The starting design was a 67-residue minibinder that lay against its target, a polysaccharide pyruvyl transferase domain-containing protein from Rhodobacterales, using its N-terminal loop and first helix. All outcomes described here were predicted from computed models of the complex, and neither structures nor binding were measured.

Target sequence: MSQTVFQHLRHTPNVGDLACSPGNYLDFGPSEFRDFSAPVPPCDLLVLGGGQVFNQCADAVVNHGAAARHKVIWGVGISETQQRGLMFDIIAPHCALIGCRDWGRAGCDYVPCASLLSPLFDAAPAPETEVVCFWHARKSGSVAAQNTYPSRDNHDISMAEAIAHMARGETVVSNSYHGTLWAMALGRKVLCVPFSDKFNGFREPPVMAVPEDWQNALGRAERRDILEEARAANHVFYEKVRNL

Starting binder sequence: MSDFNFDFDKDNEELQELMAIVFYIWTLLRIVDENVTDEEIKKELRSFLEFLLEQVREAKEEVVASQ

Co-folded model of the target and the binder:
């Protein structure tokens, strides 16, 4: 009997990390979810990710995943530096497939976060207000403190609640990766306030603003049509994984 | 068991650097086990790498405690 193990961050209040596994949205038969802290049991398939967790995935592939027949990375953030680095070269021969959520990474399939497979994006109501914010709980100090718009952050919230909040805004401002991504998937105008290079990998980048100027940049927010492409990419990658 | 199993700010650059170091130490431990045939040299290298791993684990705990 085939068994699939999904590993991703699970001991976290971060909704994006909790929602990112393809196992939430696609059928892999008998399967289980484990945090990176848990040992990998004997299994036919180990699926690692998503999230910004390349180091954790690399460690799992080479040092702790020997019990898995096939190892797959799915929807993981991999920077250009990481893709060109020694760690990537060490782990690539051990991966059956590498699905990266960033565009333009050699040696990877482009596979946006599997959370875009969620049906939650299919029934968004009309916006109720001009602007809402969705902040990264750990990265938003003075930016969030200066905010006067309705806001939530990415800790201790369900995916459904986060999407319902963001759907209220005609424009969504976020410095959360998944906040930015989900707002784009909802078809809202999006202004991203990045805090790291993980935001450099969007295939269709949102309008970006710096923390000191984001309120003045609200009028520049634009829509991006990403949902159908992301869903198609995930289904293409799913077919490759099923044929291992 | 994975040394990347702690609840932390994964976007913290210092923690990410420590995780990369942990990955390389484990990889070096495997290389030593597989390729070093002199048992005394193997023991010395393993002891040193295990000491480094302990130091990185302690540094990780300090950073986690401060976030």
């Amino acid at each position: 009997m085939s068994q699939t193990v999904f590993q991703h961050l699970r001991h976290t209040p971060n909704v994006g990390d909790l929602a990112c596994s393809p196992g939430n949205y696609l059928d892999f038969g008998p399967s289980e979810f484990r945090d990176f802290s848990a040992p990998v049991p004997p299994c036919d398939l180990l699926v690692l990710g998503g999230g910004q967790v390349f180091n954790q995935c690399a460690d799992a592939v080479v040092n702790h995943g020997a019990a898995a027949r096939h190892k797959v990375i799915w929807g993981v953030g991999i920077s250009e530096t990481q893709q060109r680095g020694l760690m990537f070269d060490i782990i690539a021969p051990h991966c059956a497939l590498i699905g990266c959520r960033d565009w333009g990474r050699a040696g990877c399939d482009y596979v946006p976060c599997a959370s875009l497979l969620s049906p939650l994006f299919d029934a968004a109501p009309a916006p109720e207000t001009e602007v809402v914010c969705f902040w990264h709980a750990r990265k938003s100090g003075s930016v969030a403190a200066q905010n006067t718009y309705p806001s939530r952050d990415n800790h201790d919230i369900s995916m459904a609640e986060a999407i319902a909040h963001m759907a209220r805004g005609e424009t969504v401002v976020s410095n959360s990766y998944h906040g930015t991504l989900w707002a784009m998937a909802l078809g809202r105008k999006v202004l991203c306030v990045p805090f790291s290079d993980k935001f450099n990998g969007f295939r269709e980048p949102p309008v970006m603003a710096v923390p000191e100027d984001w309120q003045n940049a609200l009028g520049r927010a634009e829509r991006r049509d990403i949902l159908e492409e992301a869903r198609a990419a995930n289904h293409v990658f799913y077919e490759k994984v099923r044929n291992l | 068991m994975s040394d990347f199993n702690f609840d932390f700010d994964k976007d913290n650059e210092e923690l990410q650097e420590l995780m990369a170091i942990v990955f390389y130490i484990w990889t070096l431990l495997r290389i030593v086990d597989e390729n070093v045939t002199d048992e005394e040299i193997k023991k010395e290298l393993r002891s040193f790498l295990e000491f480094l791993l302990e130091q990185v684990r302690e540094a990780k705990e300090e950073v986690v405690a401060s976030q």

In the binder's loop, D9, K10 and D11 formed salt bridges with target K139, D17 and K198, respectively. On its first helix, Q16 hydrogen-bonded to target N55, while M19 lay against target N55 and Q56. Binder F23 nestled among target A58, D59, V62, M87, I90 and I91, flanked by binder Y24 on target L86 and M87 and binder W26 on target N63. Each variant carried substitutions in the binder and was compared with the current lead, initially this design.

N12E with Q16Y was predicted to impair binding severely. Loop residue N12 had only grazed target K139, whereas Q16 had hydrogen-bonded to target N55 through both side chain and backbone. The variant could not be placed reliably. Exchanging the amide for a bulky ring may have disrupted that pairing, though the substitutions were not tested apart.

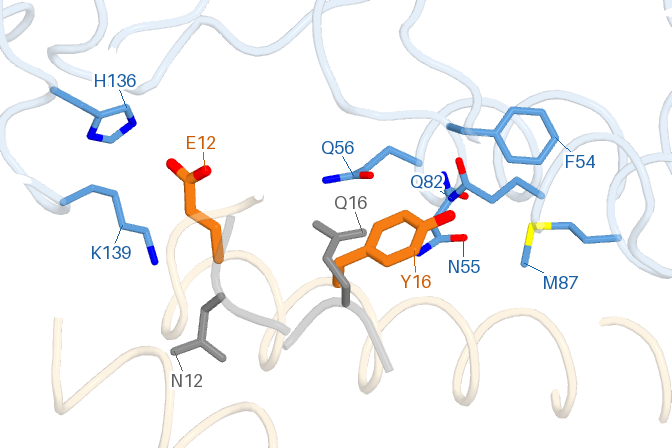
Q16Y and N12E, overlaid on the earlier pose near target N55, Q56 and K139, with old side chains gray, new ones orange and target residues blue. The close-ups each come from a single predicted structure, whose polar contacts are dashed; a bond that most other predictions lack is treated as absent in the text.

Predicted affinity decreased with the loop substitutions D7E and D9V. The longer E7 gained a hydrogen bond to target T12 and a salt bridge with target R138, but V9 gave up the aspartate's contacts with target R138 and K139. Removing a charge from beside these basic residues plausibly cost more than E7 recovered.

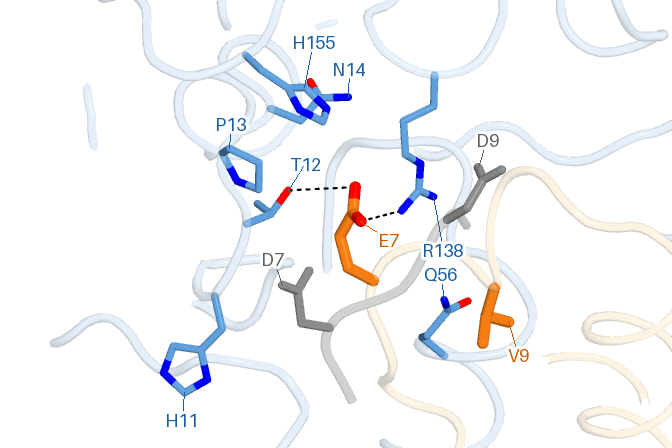
D7E and D9V with target T12, Q56 and R138.

Combining F4Y and R30E caused a large decrease in predicted affinity. Loop residue F4 had made no lasting target contact, and R30, on the first helix, had only brushed target V62 and N63. No dependable pose emerged, and these sparse contacts did not explain the loss.

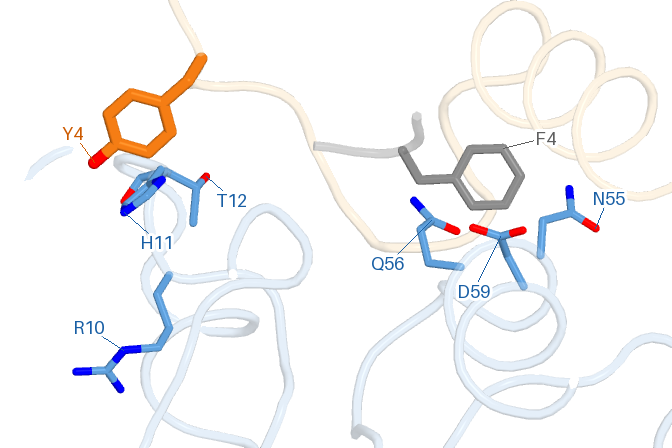
F4Y, overlaid on the earlier pose near target H11, Q56 and D59.

W26H with V63A was predicted to improve binding, and this variant became the current lead. On the first helix, histidine kept the tryptophan's contact with target N63 and added packing and a hydrogen bond to target D59. A smaller, polar ring seemed suited to this polar patch. Binder position 63, on the second helix, stayed clear of the target, although its contribution could not be excluded.

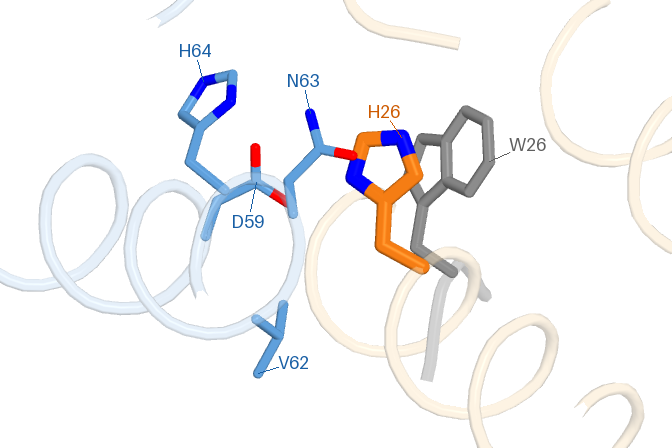
W26H with target D59, V62 and N63.

Predicted affinity increased when D7G and K60M were added, and both were carried forward. Glycine removed the loop aspartate's contact with target H11, while position 60, on the second helix, had no steady contact before or after. Elsewhere, binder Y24 regained packing against target M87, and binder D11 lost packing against target K139. Greater loop freedom may have helped, but the contacts offered no clear explanation.

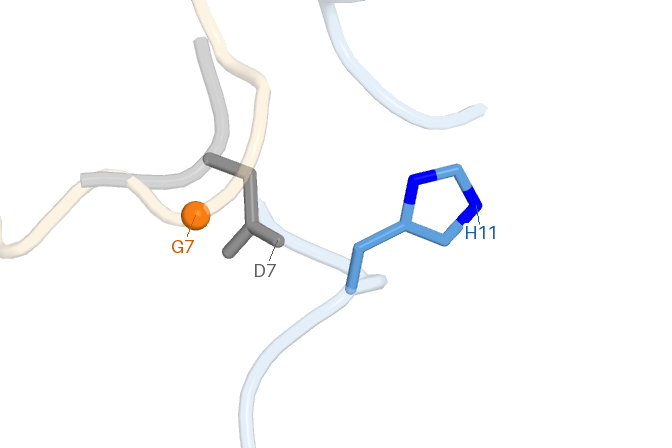
D7G with target H11.

On its own, F23M was predicted to impair binding greatly. The phenylalanine had filled the largely hydrophobic site around target V62, M87, I90 and I91, and with methionine the model found no reliable pose. A flexible nonpolar chain apparently could not replace the broad, rigid ring.

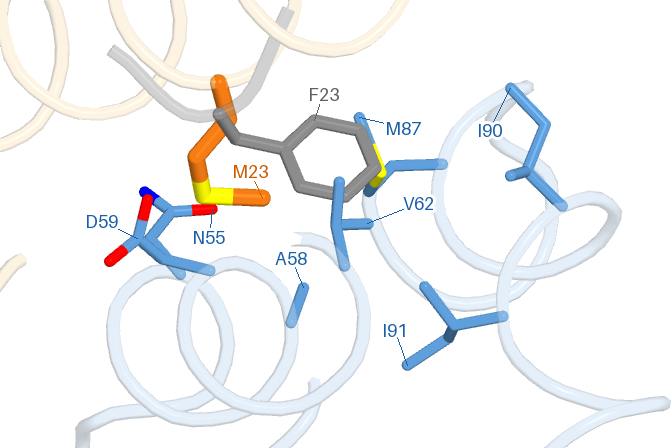
F23M among target A58, V62, M87, I90 and I91.

S2L with M19Y left predicted affinity essentially unchanged, and neither was kept. Near the N-terminus, leucine lost the serine's glancing contact with target S37. On the first helix, tyrosine covered target N55, Q56 and D59 just as methionine had, suggesting room for a ring but little benefit from one.

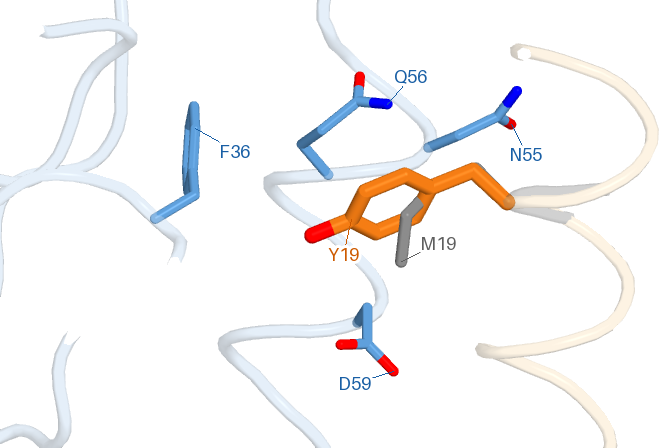
M19Y with target N55, Q56 and D59.

The pairing of D11E and M19W was predicted to impair binding. In the loop, E11 kept the salt bridge with target K198 but lost the hydrogen bonds to target H136 and K139. W19 no longer touched target D59, and binder Y24 lost its contacts with target M87. Either the longer acid or the bulkier ring could have disturbed the fit.

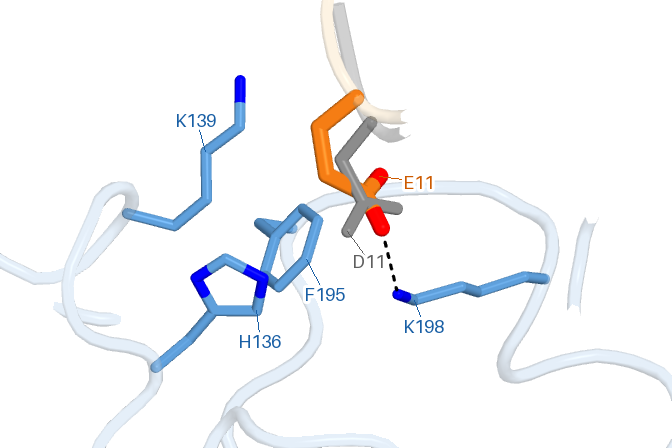
D11E with target H136, K139, F195 and K198.

N5Q made no appreciable difference to predicted affinity and was not retained. The loop asparagine had skimmed target D35 and S37, whereas the longer glutamine rested on target F36 and Q56. Binder Y24 meanwhile lost its contacts with target M87, so gains and losses may have balanced.

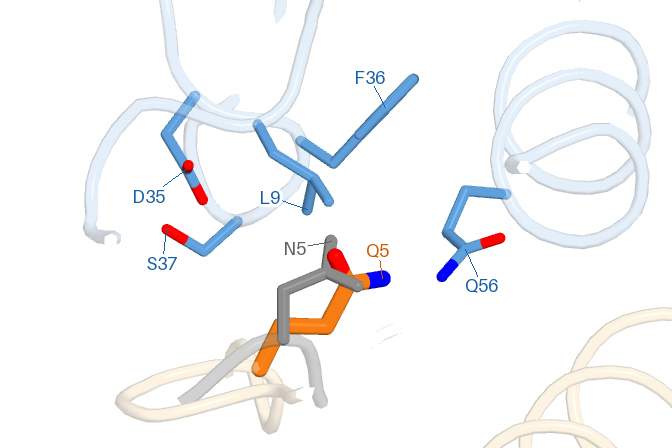
N5Q with target D35, F36, S37 and Q56.

Predicted affinity also held steady with S2D, which was set aside. Aspartate lost the serine's faint contact with target S37 and found no partner, consistent with a loop position outside the main interface.

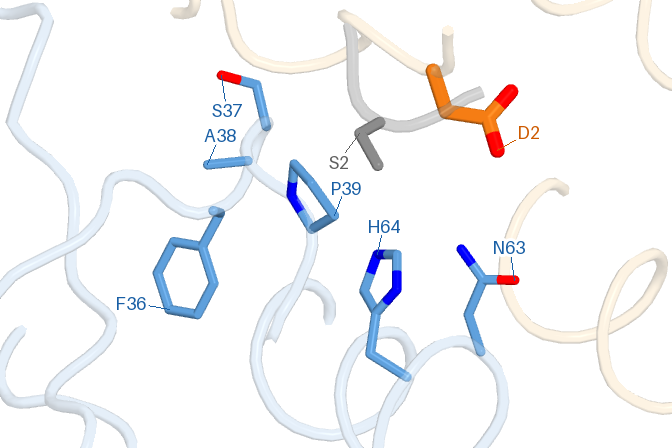
S2D near target F36 and S37.

With F23L and Q67E, predicted affinity decreased steeply. F23 had occupied the hydrophobic site, and the C-terminal Q67 had rested against target R138. The variant had no trustworthy pose. In light of F23M, loss of the ring was the likelier cause, although Q67E may have contributed.

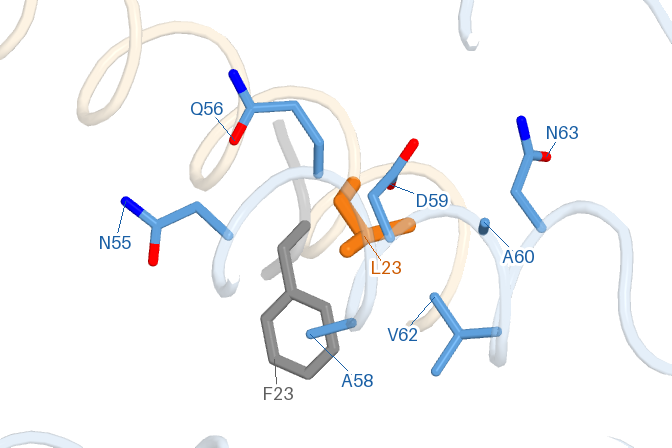
F23L, overlaid on the earlier pose near target A58, D59 and V62.

K10P was predicted to improve binding and became part of the current lead. The loop lysine had formed a salt bridge with target D17, but had also held its positive charge near target K198. Proline gave up that bridge and contact with target V53 while still resting on target L9 and Q52. Binder F6 gained contact with target H11, binder D11 packed against target H136, and binder Q16 exchanged a hydrogen bond to target Q56 for one to the backbone of target Q52. Relief of charge repulsion and a stiffer loop were both plausible causes.

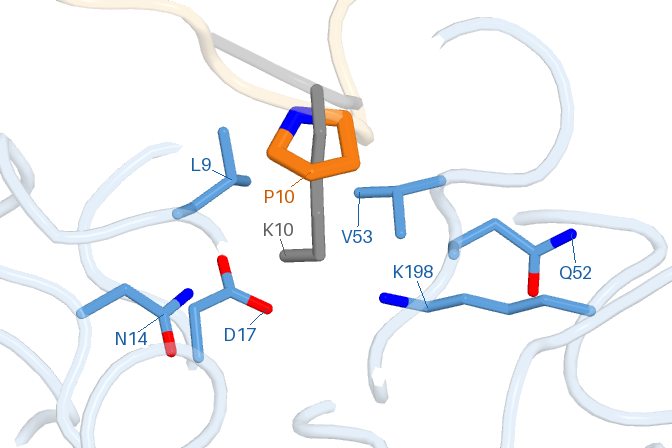
K10P with target L9, D17, Q52 and K198.

S47A had no evident effect on predicted binding and was not adopted. Neither serine nor alanine made steady contact with the target from this position on the second helix.

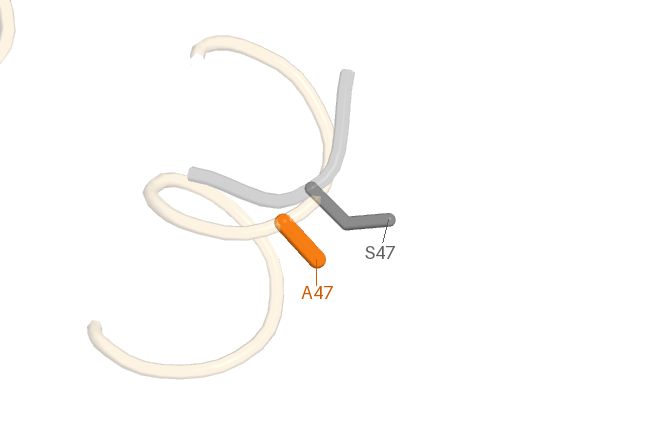
S47A, with no target residue near enough to be shown.

Predicted affinity was much the same with D3E, so the aspartate stayed. Glutamate lost the loop's contact from this position to target S37, which suggested that the contact contributed little.

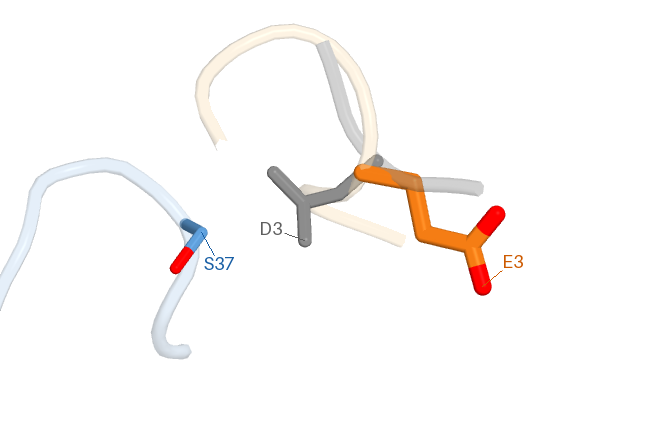
D3E with target S37.

F23K was predicted to impair binding drastically, and no reliable pose was obtained. Lysine removed the ring that had packed against target V62, M87, I90 and I91 and introduced a charge that would be costly to bury there. As with methionine and leucine, loss of the aromatic surface probably mattered.

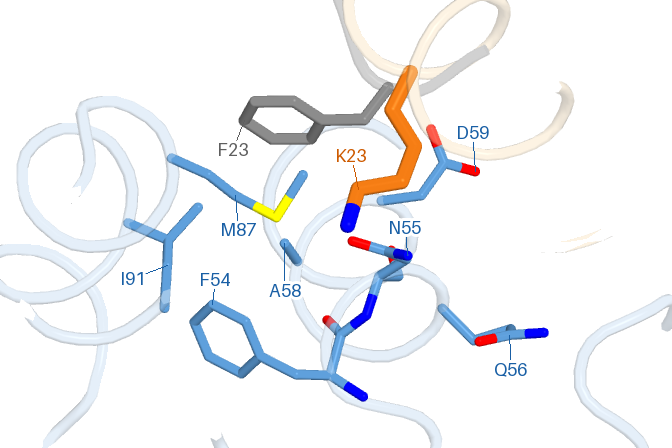
F23K, overlaid on the earlier pose near target A58, D59, M87 and I91.

A large decrease in predicted affinity followed D9Y with Y24M. Loop residue D9 had formed a salt bridge with target R138. On the first helix, Y24 had lain against target L86 and M87 and hydrogen-bonded to the latter's backbone. The new side chains lacked the charge and the hydroxyl, respectively, but with no dependable pose their effects could not be separated.

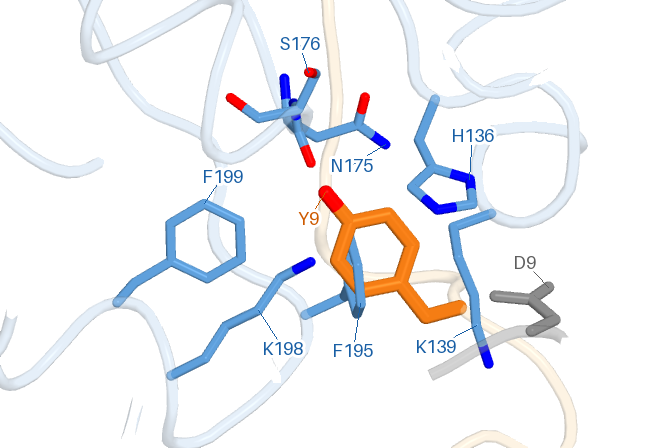
D9Y, overlaid on the earlier pose near target H136, K139 and K198.

Together, the loop substitutions F6Y and D11T were predicted to impair binding. Y6 left target H11 for target F36 and S37 and hydrogen-bonded to target D59, while binder D3 and N5 lost their contacts. T11 still touched target H136, K139 and F195, but lacked the aspartate's hydrogen bonds and its salt bridge with target K198. Either the lost polar network or the rearranged loop could have been responsible.

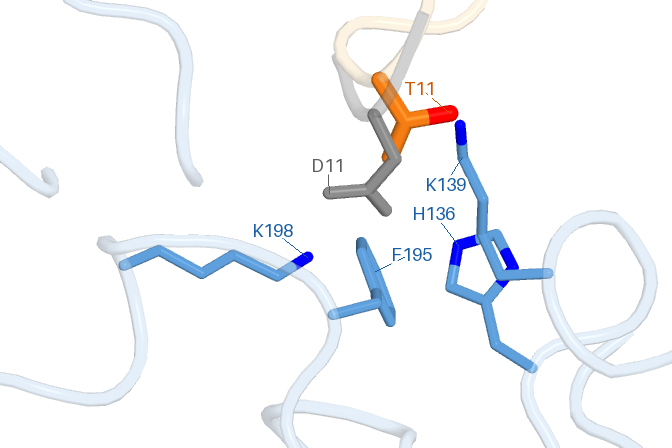
D11T with target H136, K139, F195 and K198.

Predicted affinity decreased sharply with D11Y and M19F. Y11 packed against target Q52, H136, F195 and K198 and hydrogen-bonded to K198, but lost the salt bridge and the hydrogen bonds to target H136 and K139. Binder D3, F6 and P10 also lost contacts. Since F19 kept the methionine's partners, the large, uncharged residue at position 11 was the likelier cause.

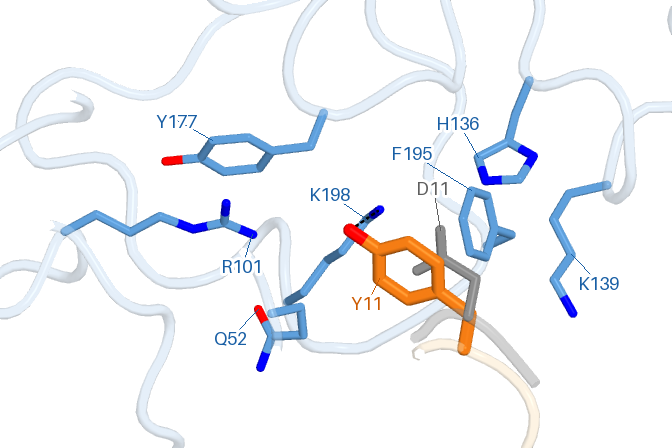
D11Y with target Q52, H136, F195 and K198.

The best design overall combined D7G, K10P, W26H, K60M and V63A. Its modelled interface was confident, and its predicted affinity was far higher than that of the starting design.

Final binder sequence: MSDFNFGFDPDNEELQELMAIVFYIHTLLRIVDENVTDEEIKKELRSFLEFLLEQVREAMEEAVASQ

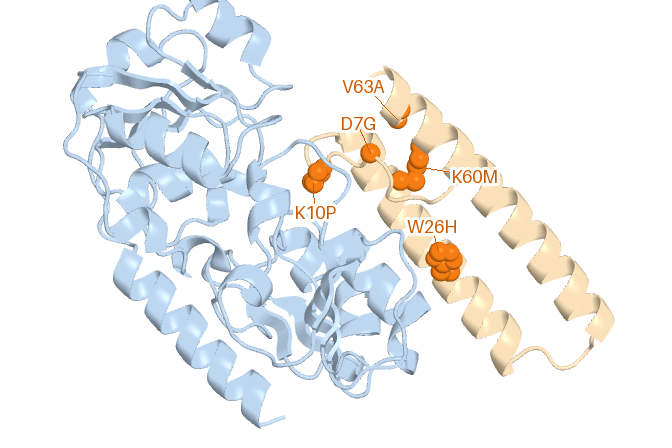
The final complex, with the target pale blue, the binder pale orange and side chains that differ from the start as orange spheres.

Against this target, the predictions favored phenylalanine at binder position 23, in the site lined by target V62, M87, I90 and I91, and disfavored aliphatic or charged replacements. They also favored a short acid at binder position 11, where aspartate engaged target H136, K139 and K198. Every variant that lengthened or neutralized it fared worse, though each carried another substitution. Proline was preferred to lysine at binder position 10, near target K198.

Evidence from paired substitutions supported a polar ring at binder position 26 beside target D59, an acid at 9 near target R138, glutamine at 16 against target N55, and tyrosine at 24 against target L86 and M87. Binder position 19 accepted methionine or tyrosine, and the changes tried at 2, 3, 5 and 47 mattered little. The models gave no support to trading the ring at 23 or the polar network at 11 for extra contacts elsewhere.